Mutating an antibody Fv against an Lrp/AsnC family regulator

The target was an Lrp/AsnC family transcriptional regulator from the TACK group: MRGRGLLNACILIKTTPLQTESVLEKTAKLKGVRKAFVVYGRFDMIAFAETDDYPGIRALTGTINAIEGVRSTETLVEA

The starting binder was an antibody Fv with these heavy and light chains: VH: QVQLVQSGAEVKKPGASVKVSCKASGYTFTDNFIHWVRQAPGQGLEWMGYIMPSDGYTKYHQNFKDRVTMTRDTSISTAYMELSRLRSDDTAVYYCARDSQDIPAIYLFAYWGQGTTVTVSS VL: DIVMSQSPSSLSASVGDRVTITCKSSQSIYDSDLGANLLAWYQQKPGKSPKLLIYWASTRYSGVPDRFSGSGSGTDFTLTISSLQPEDFATYYCQQTQKGSTFGQGTKLEIK

Here is the predicted structure of the unmutated complex.
């Protein structure tokens, strides 16, 4: 049984206008976030995350959603 | 053993441009913001802006927005700051700086380059 | 920009003295997401890069001696050195980190 790799996710973030940079600066330093950057389109930011397990991704998404200026997130977890 | 090593001192005339390099080692270059801070002789520290090396995203302080360009080359783990249309009051030591790995804040400068003296004189 | 004002601009003291340096921000720098006042202190010796001492108003950075402490909240902050050592004569800067970064103008601590 293979099996102890870290779990990867892509977290798509919508922010309130004018708060995208503040959200970027806070998100980029969260434990488990490997990188984050501004995008243009339906979402304002992407964060690439790596944690030990699915509860870790869920906790990280919850933390991001609580940041001032985050309106919503959508998380795509590596299968 | 994070290390930031900057290019050597520069002497420039008013109206010229200067490009300072900052070579990073001891960590994954694309994981952290690189900031630039300058210090005029006998003066305090002035934050100029940052670059995120993974995608090249920049934020510039309003005082420099029209004259500064921050770039990077990820293949050699090097950040650059270019300041154009130099004036005598741009004479300063220019530092690159990086945040602490362990603290969730990008503006806490735990690691600094050695500084690059730029002298602008006619 | 959030303006950071330090006082005094310079200060003379002797080894063993207790000194305080104050820093005032033009607006509150408390961050509710981090639950902290986003105020840092740096030490800089002539010809050297700055060295981070204190972050989040009162937390000592790794390797910083116990004689350095920070306090304050909202807009008013202090750095205290409880017993000056010869290596503490330097210039000290406060920094806000809530909106970009701005530094105070510095406080030069000199040997008396």

The site centered on a target helix carrying E21, L24, E25, K26 and A28, with K29 in the loop just after it. Strand residues A36, F37 and V38 lay by the heavy chain, while A66, I67 and E68 lay by the light chain. Numbering runs sequentially along each chain shown and follows no antibody scheme.

Every gain, loss and tie below, like every structure, was estimated by computation and not measured. Each candidate was made from the running best and compared with it.

1. The first mutation was F to K at heavy position 33, in CDR-H1, where the phenylalanine rested against target A28. Predicted binding was far weaker, and the starting design remained the running best. The candidate could not be placed reliably on the target, so the lysine's contacts were unknown. A flexible, charged side chain was probably a poor substitute for a ring covering the small nonpolar surface of an alanine.

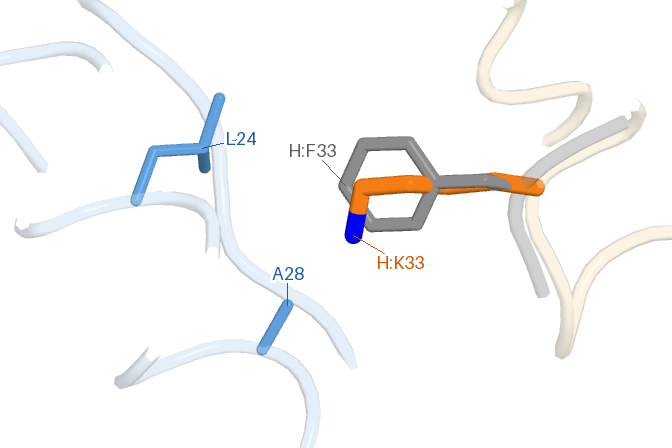
F to K at heavy position 33 is laid onto the earlier design's pose, with the old side chain in gray, the new one in orange, and target L24 and A28 in blue. Dashes in these pictures mark polar contacts in a single prediction; only those that persist from model to model count as bonds in the text.

2. In CDR-L1, the mutation was L to Y at light position 34. The leucine had no consistent contact with the target. This candidate was expected to be a much stronger binder and became the running best. The tyrosine lay against target K26, which already formed salt bridges with light D31 and D33. An aromatic ring can cover the hydrocarbon part of a lysine while leaving its charged tip available, which may explain the gain.

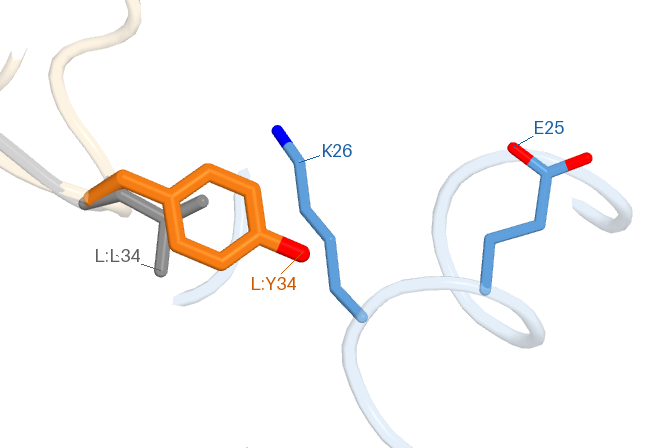
L to Y at light position 34 is shown with target E25 and K26.

3. This candidate combined D to P at light position 33 with Y to A at light position 34. The aspartate had touched target K26 and I67, forming a salt bridge with K26 and a hydrogen bond to the E68 backbone, while the tyrosine lay against K26. Together the mutations were predicted to weaken binding greatly, and neither was kept. No trustworthy bound arrangement emerged. Losing both the charge and the ring around K26 was a plausible cause, as was proline's restriction of the loop, but the blame could not be divided.

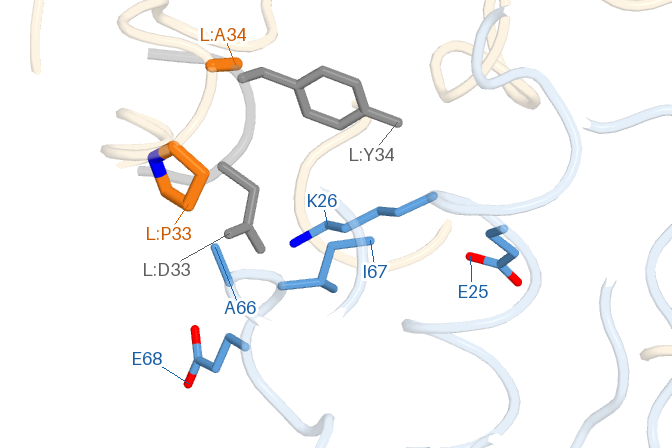
D to P at light position 33 and Y to A at light position 34 are laid onto the earlier design's pose, beside target E25, K26, A66, I67 and E68.

4. Next came Y to T at heavy position 107, in CDR-H3. The tyrosine had pressed against target E25 and hydrogen bonded to it. The mutation was computed to be highly unfavorable and was dropped. The modelled complex was too uncertain to assign new contacts. Threonine also has a hydroxyl, but holds it much closer to the backbone, so it probably could neither reach the glutamate nor fill the space left by the ring.

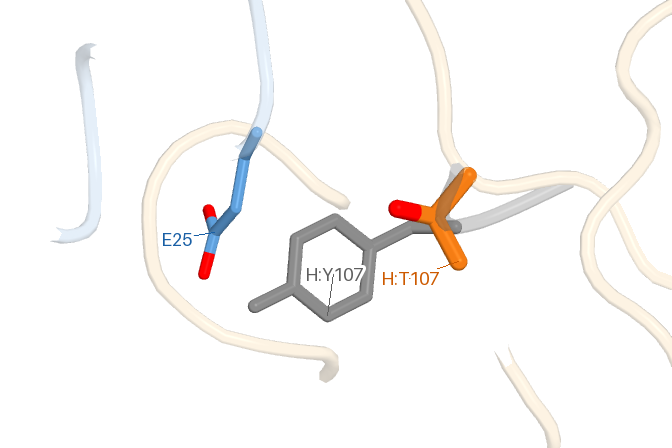
Y to T at heavy position 107 is superimposed on the earlier design's pose, with target E25.

5. In CDR-H2, the mutation was D to Q at heavy position 55, where the aspartate touched target F37. Predicted binding was stronger, and this candidate became the running best. The glutamine kept the F37 contact, extended to target V38 and hydrogen bonded to the V38 backbone. Its extra length and neutral amide, which can both donate and accept hydrogen bonds, likely suited a strand presenting nonpolar side chains and accessible backbone.

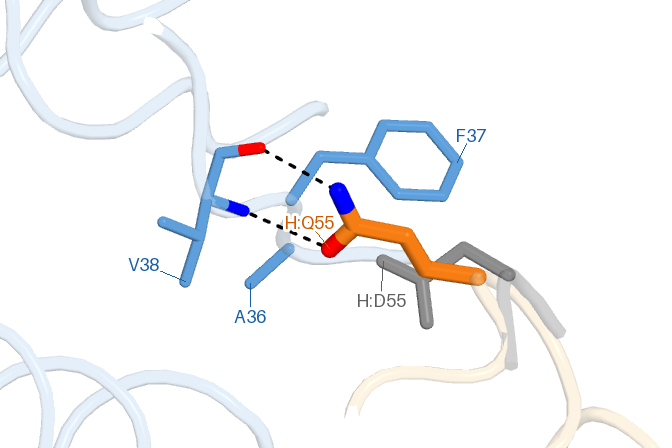
D to Q at heavy position 55 is shown with target A36, F37 and V38.

6. The mutation D to L at heavy position 99 replaced a CDR-H3 aspartate that sat against target K29 and formed a salt bridge with it. The candidate was expected to be a far weaker binder, so the aspartate stayed. Leucine still touched K29 but could not pair with its charge. This suggested that the salt bridge was the valuable part of the interaction, and that nonpolar contact alone could not replace it.

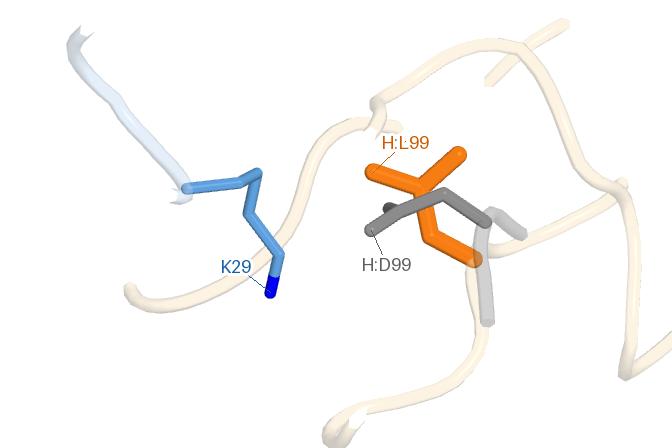
D to L at heavy position 99 appears beside target K29.

7. Also in CDR-H3, I to V at heavy position 103 shortened a residue that only grazed target K29. Predicted binding was essentially unchanged, and the running best kept its isoleucine. Valine made similarly marginal contact, so the extra carbon of isoleucine apparently contributed little.

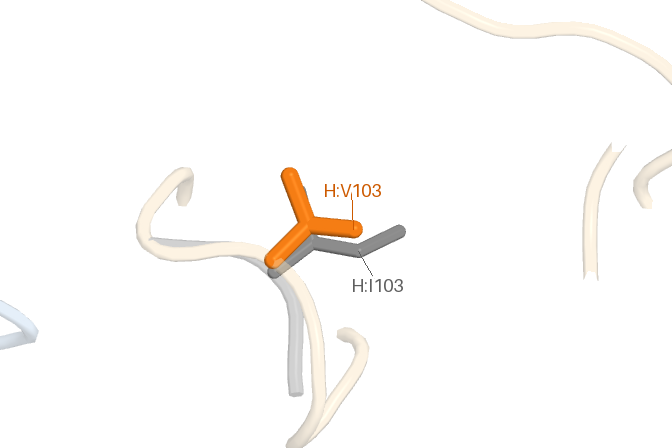
I to V at heavy position 103 is shown, with no target residue near enough to draw.

8. This candidate paired Q to E at heavy position 55 with Q to D at heavy position 101, in CDR-H3. Heavy Q55 had touched target F37 and V38 and bonded to the V38 backbone, whereas heavy Q101 hardly reached target K29. The pair was computed to be about neutral and was not carried forward. E55 retained only the F37 contact, and D101 remained at the fringe of K29. A loss at position 55 might have been offset by an acid near the lysine, but both mutations could also have mattered little.

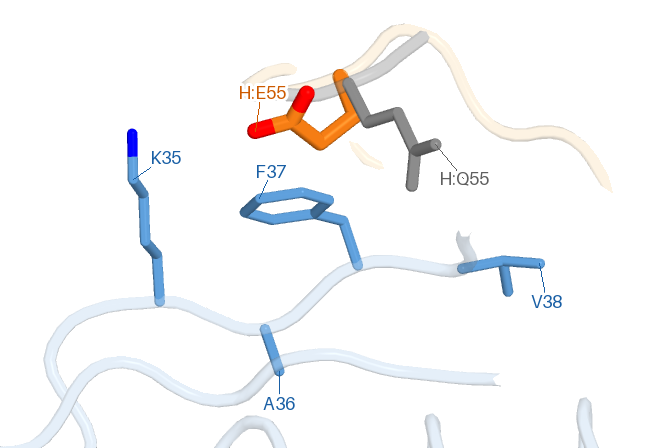
Q to E at heavy position 55 is shown with target K35, A36, F37 and V38.

9. The mutation S to V at heavy position 54 changed a CDR-H2 serine that lightly brushed target A36 and F37. It left predicted binding about the same, and the serine was retained. Valine made closer contact with target K35 and F37, but elsewhere a salt bridge that the running best had between heavy K59 and target E21 disappeared. The gain and loss may have cancelled, or both may have been minor.

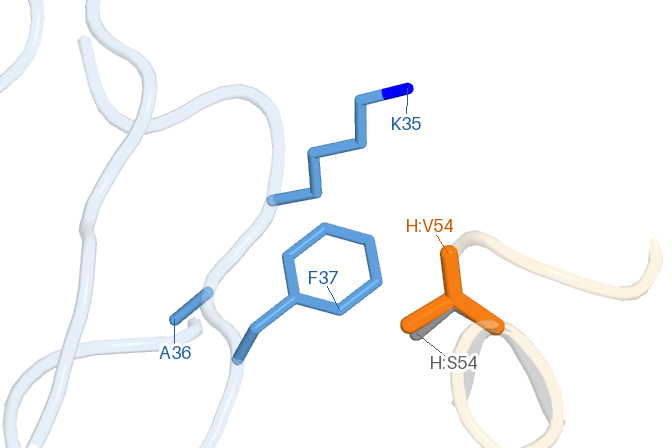
S to V at heavy position 54 appears with target K35, A36 and F37.

10. The mutation D to E at light position 33 lengthened the acid that touched target K26 and I67, paired with the K26 charge and bonded to the E68 backbone. It was predicted to weaken binding sharply and was not kept. Glutamate preserved the K26 interactions and the backbone bond and, like aspartate, sat near the negative charge of E68. However, the I67 contact was lost, as was the salt bridge from heavy K59 to target E21. That bridge had also vanished in candidate 9 without a net penalty, so a poorer local fit of the longer side chain seemed the likelier cause.

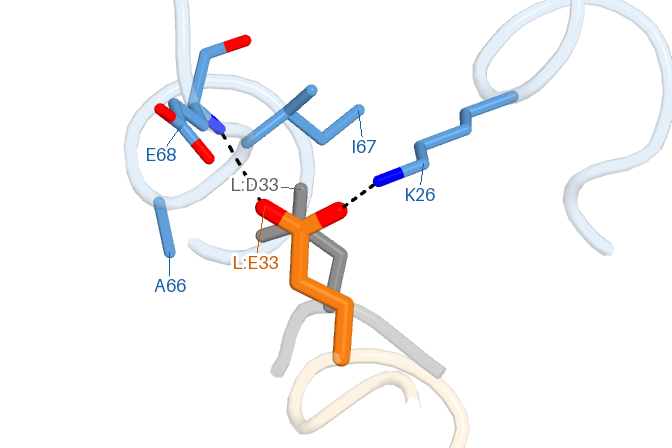
D to E at light position 33 is shown with target K26, A66, I67 and E68.

11. At the neighboring residue, Y to E at light position 34 replaced the ring lying against target K26. Predicted binding was weaker, and the tyrosine stayed. Despite its complementary charge, the glutamate found no lasting contact with the target, much like the original leucine. With light D31 and D33 already pairing with K26, this position probably had more to offer through aromatic packing than through another acid.

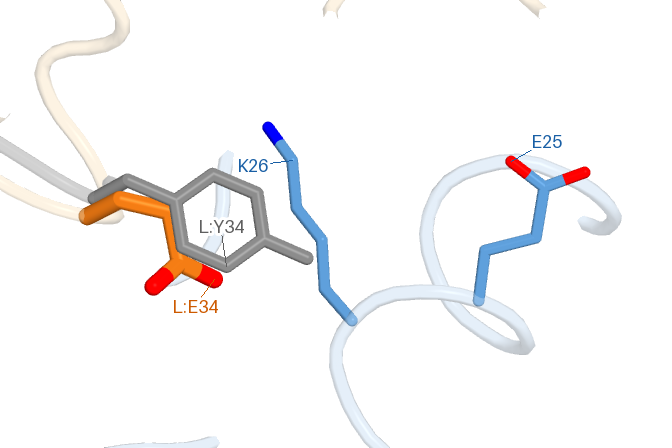
Y to E at light position 34 appears beside target E25 and K26.

12. This candidate combined Q to D at heavy position 101 with I to L at light position 29, in CDR-L1. The glutamine only skimmed target K29, and the isoleucine had no regular target contact. The combination was computed to be favorable, and both mutations entered the running best. The contacts at these positions did not explain the gain, since heavy D101 still scarcely met K29 and light L29 did not engage the target. Longer-range attraction to the lysine or a subtle change in loop shape was possible, but neither mutation was tested alone.

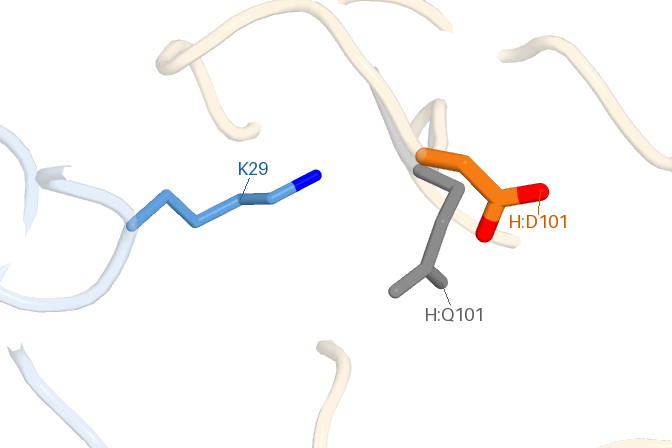
Q to D at heavy position 101 is shown with target K29.

13. The mutation Q to Y at heavy position 55 replaced the glutamine that lay against target F37 and V38 and bonded to the V38 backbone. This candidate was expected to be a weaker binder and was set aside. Tyrosine kept the F37 contact and a hydrogen bond to the V38 backbone, but no longer nestled against V38. The bond alone was apparently not enough, and the rigid ring may have fitted the strand less closely than the flexible glutamine.

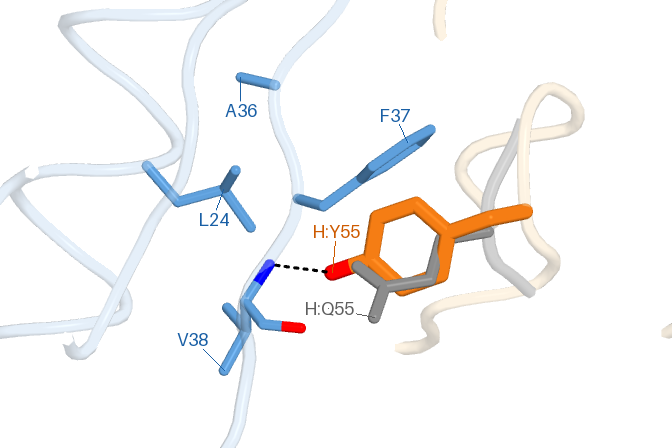
Q to Y at heavy position 55 appears with target L24, A36, F37 and V38.

14. In CDR-H2, T to R at heavy position 58 changed a residue with only glancing contact to target E21. The computed effect was roughly neutral, and the running best stood. Arginine also stayed at the margin of E21 and formed no salt bridge, suggesting that this position was poorly placed to use the opposite charge.

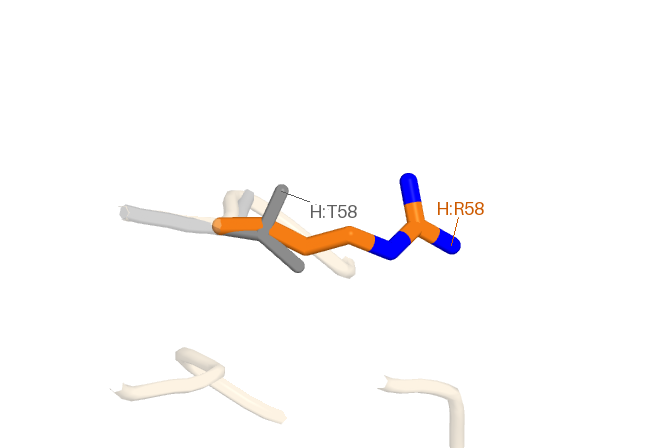
T to R at heavy position 58 is shown, with no target residue within drawing distance.

15. The mutation Y to N at heavy position 57 replaced a CDR-H2 tyrosine that hydrogen bonded to target E21 and lay across E21, L24 and V38. It was predicted to weaken binding, so the tyrosine was kept. Asparagine lost E21 and made only faint contact with L24 and V38. It was probably too short to span the helix and strand as the ring and its hydroxyl had done.

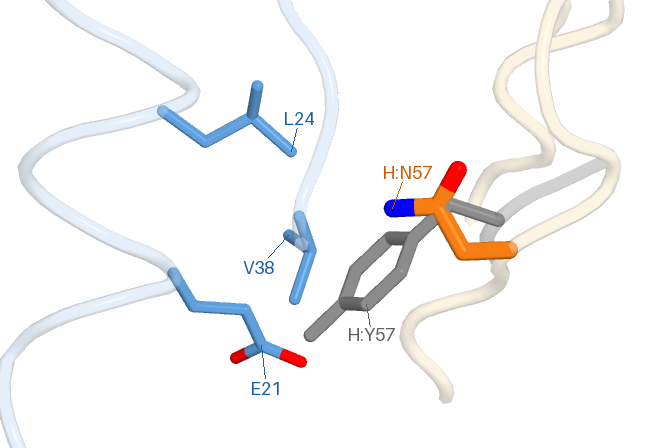
Y to N at heavy position 57 is shown with target E21, L24 and V38.

The overall best was candidate 12, with a confidently modelled interface and far stronger predicted binding than the start. It carried D to Q at heavy position 55, Q to D at heavy position 101, I to L at light position 29 and L to Y at light position 34.

Its sequences were: VH: QVQLVQSGAEVKKPGASVKVSCKASGYTFTDNFIHWVRQAPGQGLEWMGYIMPSQGYTKYHQNFKDRVTMTRDTSISTAYMELSRLRSDDTAVYYCARDSDDIPAIYLFAYWGQGTTVTVSS VL: DIVMSQSPSSLSASVGDRVTITCKSSQSLYDSDYGANLLAWYQQKPGKSPKLLIYWASTRYSGVPDRFSGSGSGTDFTLTISSLQPEDFATYYCQQTQKGSTFGQGTKLEIK

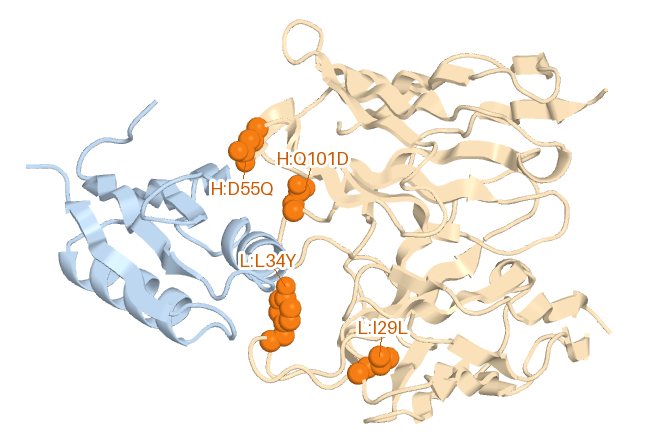
The whole final complex is shown with the target in pale blue, the binder in pale orange, and side chains that differ from the start as orange spheres.

For this target, the predictions favored well-placed aspartates against its lysines: heavy D99 at K29 and light D33 at K26, with light D31 alongside. They favored aromatic side chains along the helix, namely heavy F33 on A28, light Y34 on K26, and heavy Y57 and Y107, which both packed against and hydrogen bonded to E21 and E25, respectively. At target F37 and V38, they preferred the flexible, neutral amide of heavy Q55. Heavy D101 and light L29 were supported only as a pair, while heavy Y50 and K59 contacted the target's acidic patch but were never varied.

The predictions argued against replacing those rings with small polar or charged side chains, exchanging heavy D99 for a nonpolar residue, putting a bulky ring at heavy position 55, or lengthening light D33 even with its charge preserved. The substitutions tried at the marginal heavy positions 54, 58 and 103 offered no computed benefit.